# Designing a nanobody against a PqqD family protein

The target, a PqqD family protein from Planctomycetota: MSNKQCAFVKRGKNTCRNPAIEGFDFCKSHIDQIDSVLRYKVPDHVRLESSSNELGFIFDANLGHVYYLNTPGTYIFSLMKENKPLPEIVRMVSKRYRVDSTKVLSDFRDFYNNLVDLGLIAKHEAS

The starting nanobody (VHH): QVQLVETGGGLVQAGGSLRLSCVASGGLSSFFYVGWFRQAPGKERDFVAGIFLGDGKTYYQDSVKGRFTISRDNAKNTVYLQMNSLKPEDTAVYYCKAQGYDDDGLLSDKDVWGRGTLVTVSS

Co-folded model of the target and the binder:
């Protein structure tokens, strides 16, 4: 966990004393608030492809670039394409791979940043 | 260290055909995808066609669909681009790119580029 305090606010007052998750403004108990901060859209030309061995690839049909996904990456990206809320993605991945939700969220943040840097998702400002 | 070598470029009349070859010096087994790209003078490098080496699924840029065919021969560690009904606008340096596996993290972008082969289509 990071050194900073969870930014959760109830009735205009910060009421959470838990440390925030590394790289986020909120703690594990307020993970739903993280969804409101991370906004994105997977463009229609960015496709998820899979092989007979359950390996996944992202194919950018406009640029012709392909990116390898390991098995958890394939699962996470498929959920992103389905527009699953981030808290649900974290819960489903944590259950499927028996990994702590804090670790899942950290991995998702790194994955998200990589996808943005590669132009595979468009950052969408919070409304 | 794997290297990709393109061959088969040259001068051809409009309406003609060429077959490009992309040979992987260390074999194709370390790659899961090969793409052909082209760059005309003063332009960005554009996608042409791609093939997944596992299931053989192919993709084509709209401008070449029906005229170009990508294929592979795993025994020869070679990916081909058959170019038919060539037009002057197909004139470019053609590059192959191979995408390899990477075990680091959830996502990887590990590729190798060839040096390119020139295709000139005269009117």

Residues are numbered sequentially along each chain, without an antibody numbering scheme. The site had two parts. The target's strands presented F57, F59, V66, Y67 and Y68, with the acidic E49 alongside. Next to them lay a hydrophobic patch formed by L69 and helical residues including P72, F111 and L118. The nanobody's CDR1, CDR2 and framework covered the strands, while CDR3 reached toward the helices.

All structures and outcomes here were computed by a structure predictor, and none was tested experimentally. Each variant was compared with the parent, the best design up to that point.

## CDR3 and CDR2 across the site

The first variant combined Y101L and L107S. Binder Y101 had rested on target L55 and Y68, and binder L107 on target Y67, L69, F111 and L118. Predicted affinity hardly moved, and the parent stayed. Both new side chains only grazed the target, and the hydrogen bonds to its H65 and N70 disappeared. Binder L106 picked up target L69 and L115, and binder Q99 bonded to the target's V66 backbone, which may have compensated.

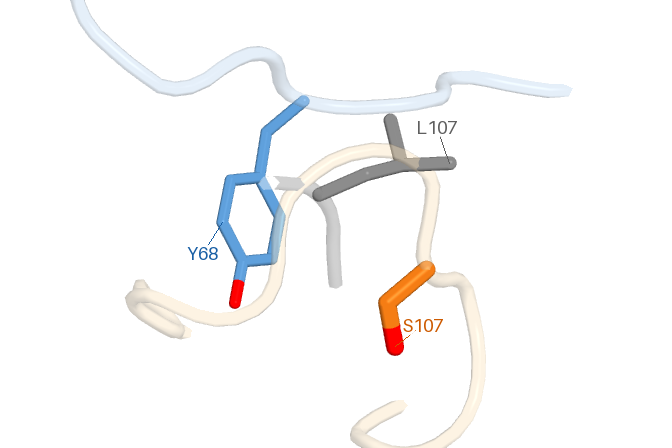
L107S near target Y68, with the old side chain gray, the new one orange and the target blue, as in all close-ups. These views use one predicted model apiece and draw its polar contacts as dashes; only those that persist from model to model count as bonds in the text.

Next came F52V with L106Q. Binder F52 had covered target E49, F57 and V66, while binder L106 lay against target P72, G73 and F111 and shared a backbone hydrogen bond with N70. The pair was predicted to stabilize the complex and became the parent. In a shifted pose, V52 merely brushed target F57, Q106 brushed target Y68, and binder L107 settled on that same tyrosine. The contacts, mostly losses, did not explain the gain.

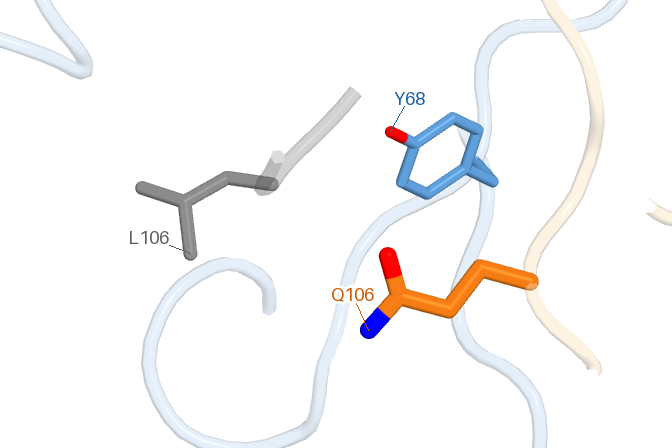
L106Q beside target Y68.

Y59R, Q106Y and L107F were then made together. Binder Y59 had lain on target E49 and F59, with Q106 and L107 at target Y68. The variant was expected to be a far weaker binder, and no reliable pose emerged. Two added rings might have crowded CDR3, but the arginine could equally have been responsible.

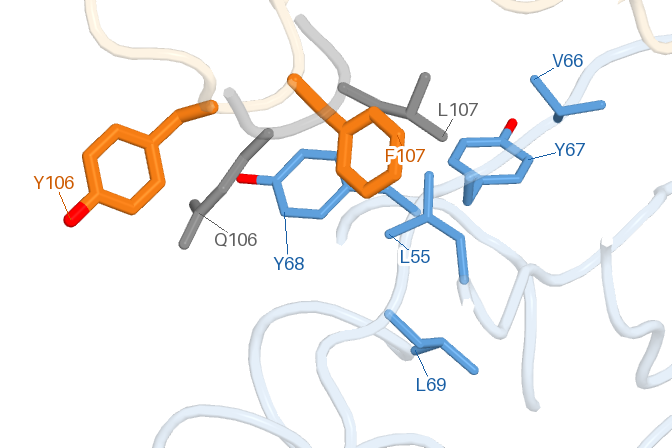
L107F and Q106Y on the parent's pose, with target L55, V66, Y67, Y68 and L69.

Another variant joined Y59R to Y101L and S108D. Of the three old residues, only Y59 had steady contacts, with target E49 and F59. The calculation strongly disfavored the combination and could not place it with confidence. Suspicion fell on Y59R, shared with the previous variant, although it was never tested alone.

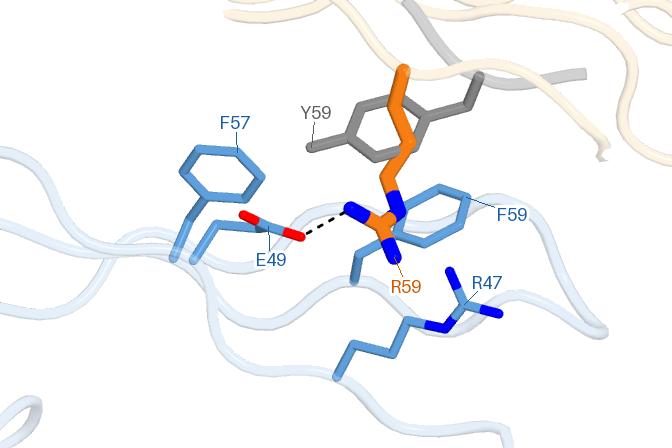
Y59R with target R47, E49, F57 and F59.

D102G removed a CDR3 aspartate that had no lasting contact with the target. Predicted affinity was essentially unchanged, and the swap was not kept. Glycine made no steady contact either, but the pose shifted and binder L107 left target Y68 for L69, L115 and L118. A more flexible loop may have allowed the move.

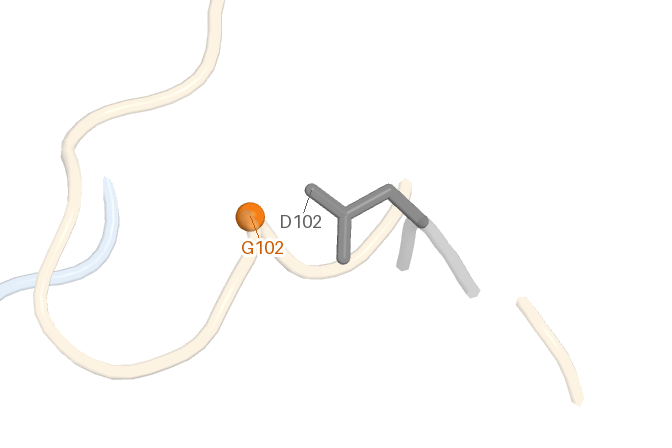
D102G, with no target residue close enough to be drawn.

## The face of the strands

Y59D replaced only the binder tyrosine that lay over target E49 and F59. By the model, this variant was far less likely to bind, and its placement was uncertain. Aspartate probably failed to cover F59 and brought a negative charge close to E49.

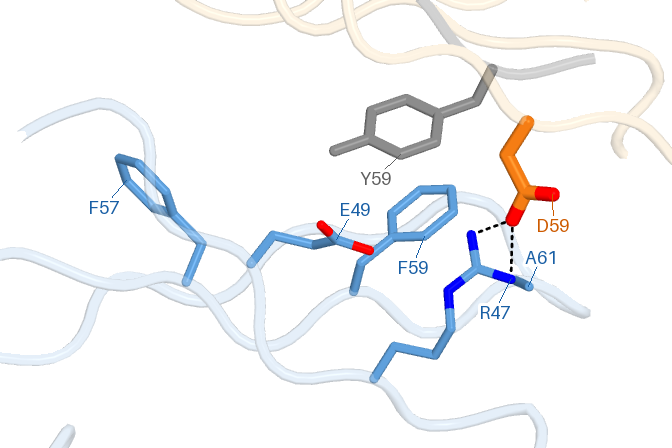
Y59D with target R47, E49, F57, F59 and A61.

The following variant carried Y33F, Q99T and L107I. Binder Y33 had touched target F59, G64 and V66 and hydrogen-bonded to the G64 backbone. Binder Q99 had bonded to target H65 and the V66 backbone, and L107 had leaned on target Y68. Predicted affinity dropped sharply, with no dependable pose. Phenylalanine lacks the hydroxyl and threonine has less reach, so lost hydrogen bonds were a plausible cause.

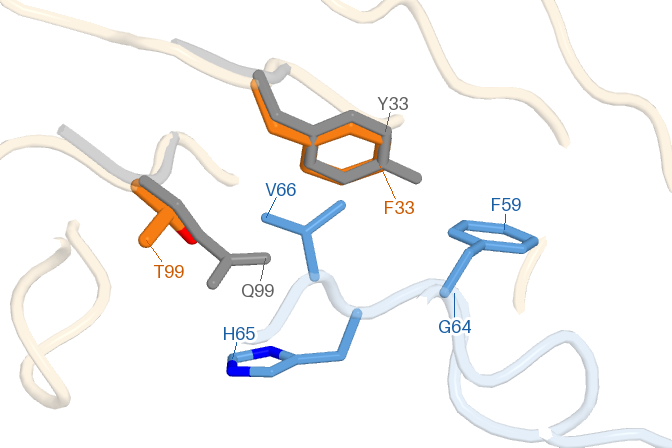
Y33F and Q99T on the parent's pose, with target F59, G64, H65 and V66.

V52P altered a CDR2 residue that only skimmed target F57. The swap was predicted to destabilize the complex greatly, and no clear binding mode remained. With so little contact at stake, the likelier problem was proline's rigid backbone distorting CDR2.

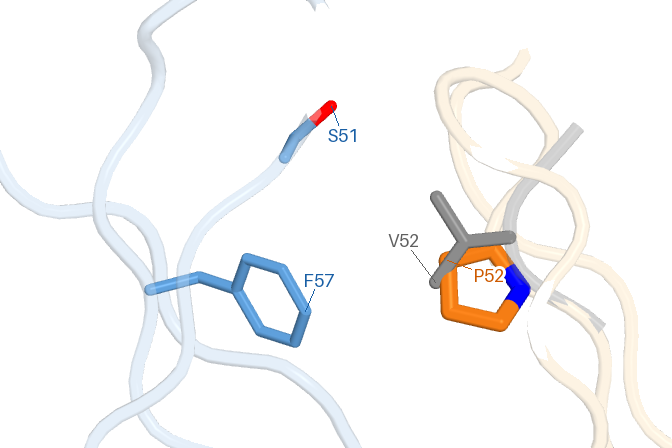
V52P on the parent's pose, with target S51 and F57.

Y101F took the hydroxyl from a binder tyrosine that had no stable contact in this parent. The calculation had no real preference, so the parent remained. The pose moved, F101 met target S51 and F57, and binder G105 formed a backbone hydrogen bond with target S52. These contacts apparently offered an equivalent arrangement.

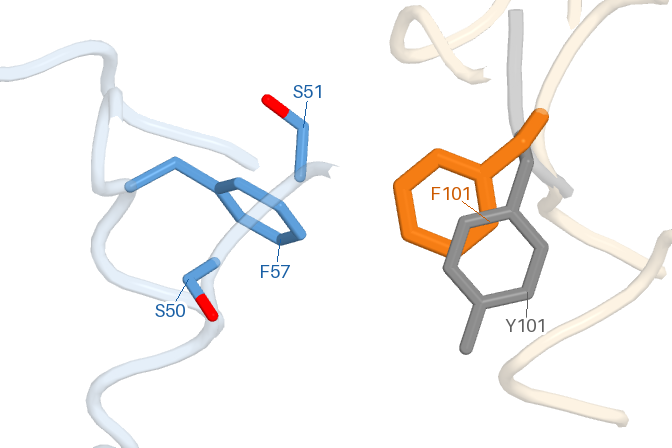
Y101F with target S50, S51 and F57.

F32Y added a hydroxyl to a CDR1 ring that sat on target S51, F57 and V66. The variant was expected to bind about as well as the parent and was set aside. In an altered pose, Y32 lay on target E49 and F59 and hydrogen-bonded to R47 and E49. The new polar contacts may simply have balanced the packing given up.

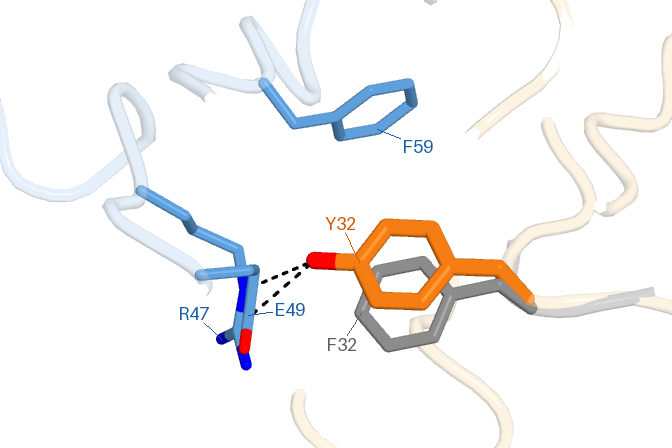
F32Y with target R47, E49 and F59.

Y33S shortened the binder residue that spanned target F59, G64 and V66 and bonded to the G64 backbone. A much weaker binder was predicted, without a trustworthy pose. Serine kept a hydroxyl but was presumably too short to reach G64 or cover the hydrophobic side chains.

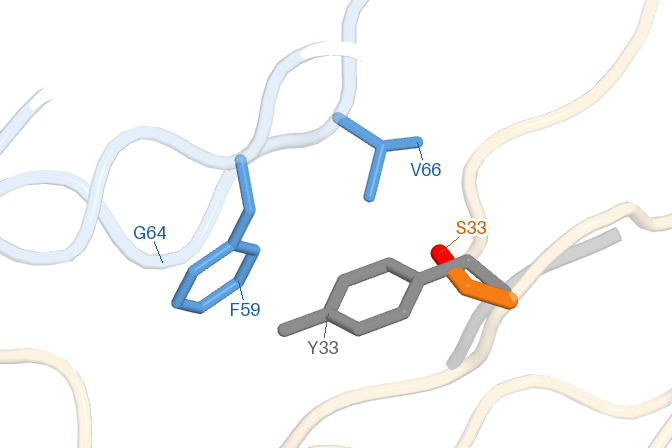
Y33S on the parent's pose, with target F59, G64 and V66.

Y33F, now on its own, changed the same tyrosine over target F59, G64 and V66. It too was heavily disfavored by the calculation, which settled on no pose. Because the ring was retained, this parent appeared to depend on the hydroxyl's bond to target G64.

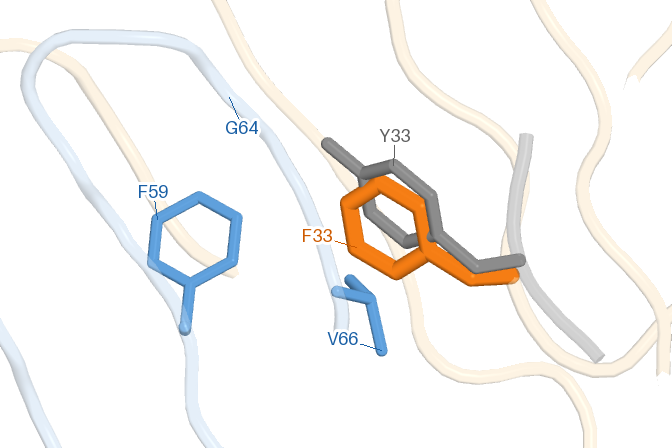
Y33F with target F59, G64 and V66.

Y59E returned to the binder tyrosine on target E49 and F59. Predicted affinity fell steeply, and the model could not position the nanobody reliably. Every variant with a charge here, of either sign, had fared alike, suggesting that loss of the aromatic ring mattered beyond any repulsion from E49.

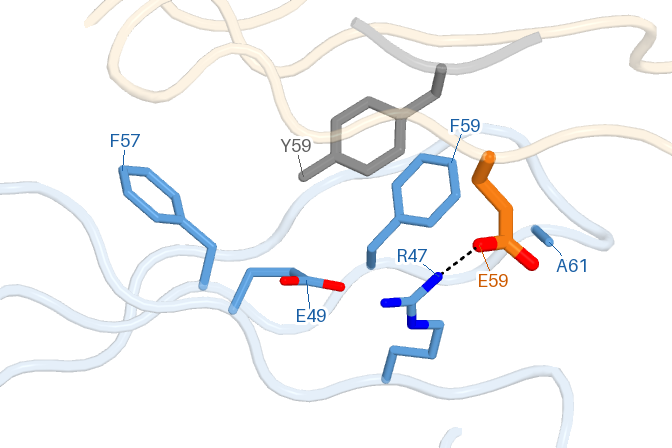
Y59E with target R47, E49, F57, F59 and A61.

## CDR1 and the CDR3 tip

Y33P was paired with L107D, replacing the binder's contacts with target F59, G64 and V66 and with target Y68, respectively. The model judged binding far less likely and gave no credible pose. Losing Y33 had already been enough in this parent, so any cost of the aspartate could not be separated.

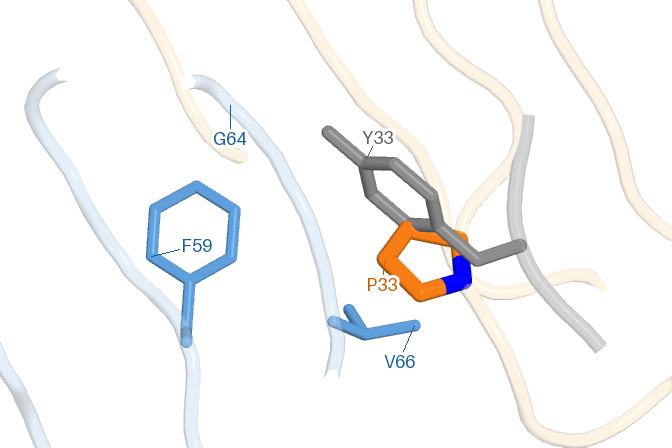
Y33P on the parent's pose, with target F59, G64 and V66.

Y33F was then combined with Q106L and L107I. Binder Y33 had held its bond to target G64, while Q106 grazed target Y68 and L107 rested on it. This variant was expected to be a stronger binder and became the parent.

The pose shifted. The restored L106 regained target P72, G73 and F111 and the backbone bond with N70, while I107 nestled against target Y67, L69, F111 and L118. F33 kept only target V66, and binder Y59 again hydrogen-bonded to target E49. Anchoring CDR3 on the hydrophobic patch may have made the Y33 hydroxyl dispensable, though no single swap could be credited.

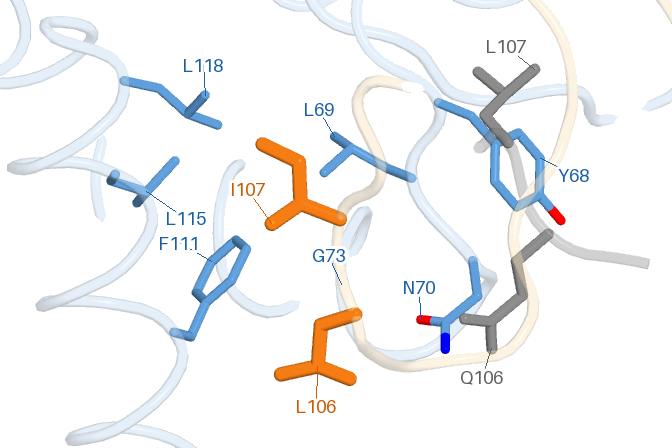
L107I and Q106L with target Y68, L69, N70, G73, F111, L115 and L118.

D102G was tried again in this parent, where the aspartate lightly touched target Y68. Predicted affinity increased, and the swap was carried forward. Glycine touched Y68 just as lightly, so contacts offered no explanation. Extra backbone freedom or removal of a charge may have suited this CDR3 arrangement more than the earlier one.

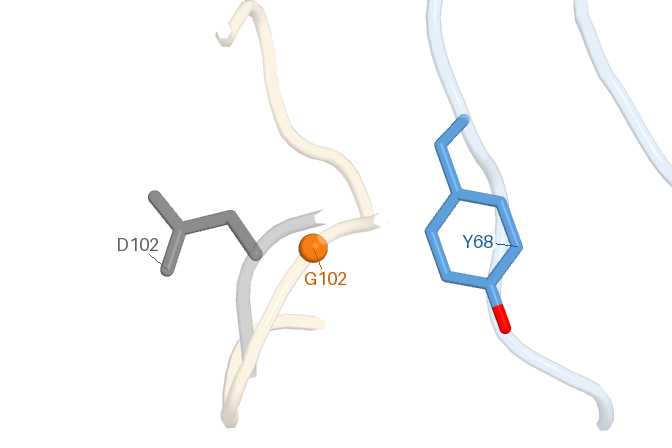
D102G beside target Y68.

## The loop flanks and the strands

L28I, Q99T and D109T came together. Binder L28 had no regular contact, Q99 lay on target V66, and D109 on target Y67. The predicted stability of the complex stayed about level, and the parent was retained. I28 remained out of steady contact and each threonine kept its predecessor's partner, suggesting some tolerance at these positions.

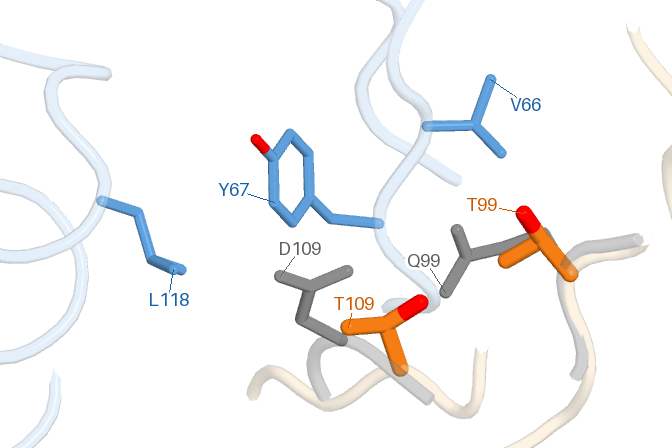
D109T and Q99T with target V66, Y67 and L118.

V52Q and Y101W replaced binder residues that rested on target F57 and Y68, respectively. The calculation disfavored the pair by a wide margin and found no convincing pose. A polar amide against F57 or a bulky indole beside Y68 could have been at fault.

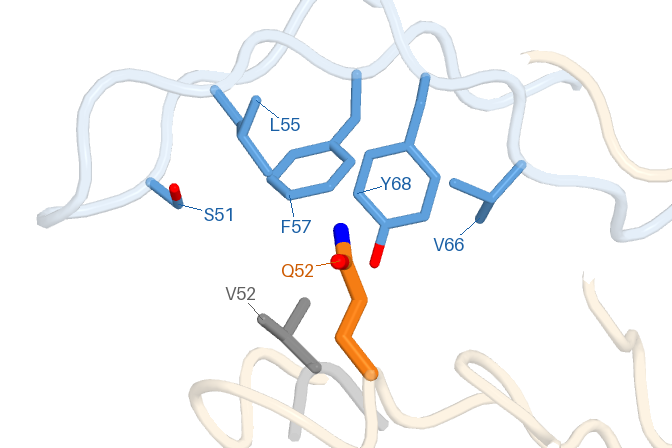
V52Q with target S51, L55, F57, V66 and Y68.

## What the target wants

The best design carried Y33F, F52V, D102G and L107I, with L106 back as it began. It had a confidently modelled interface and was expected to be a far stronger binder than the starting nanobody.

Its sequence: QVQLVETGGGLVQAGGSLRLSCVASGGLSSFFFVGWFRQAPGKERDFVAGIVLGDGKTYYQDSVKGRFTISRDNAKNTVYLQMNSLKPEDTAVYYCKAQGYGDDGLISDKDVWGRGTLVTVSS

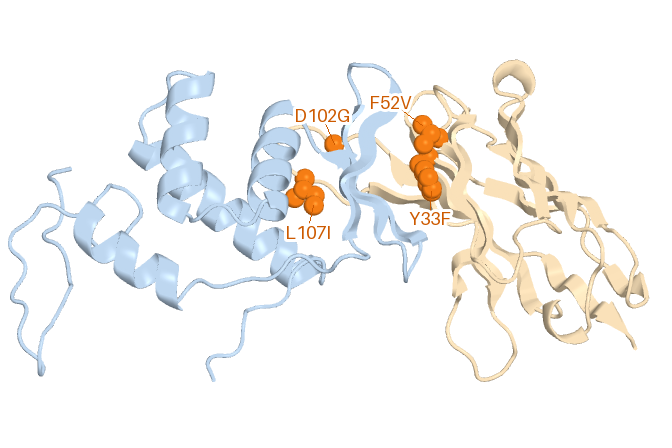
The final complex, with the target pale blue, the binder pale orange and side chains that differ from the start as orange spheres.

The predictions favored aromatic cover for the target's strands: binder F32 and F33 over V66, F37 and F47 around G64, and Y101 on Y68. Binder Y59 served two purposes, packing on target F59 and hydrogen-bonding to E49, which also formed a salt bridge with binder K57. A small hydrophobic valine sufficed at binder position 52.

In CDR3, the best design placed aliphatic side chains at 106 and 107 against the patch around target F111, although some polar combinations were tolerated. Backbone hydrogen bonds from binder G105, L106 and S108 to target N70 and Y68 held the loop, and glycine at 102 was favored in that setting.

The predictions argued against a charge at binder position 59, proline at 52, loss of the ring at 33, and V52Q together with Y101W. The hydroxyl at 33 was best removed only alongside L106 and I107, a reminder that a swap's predicted value depended on its parent.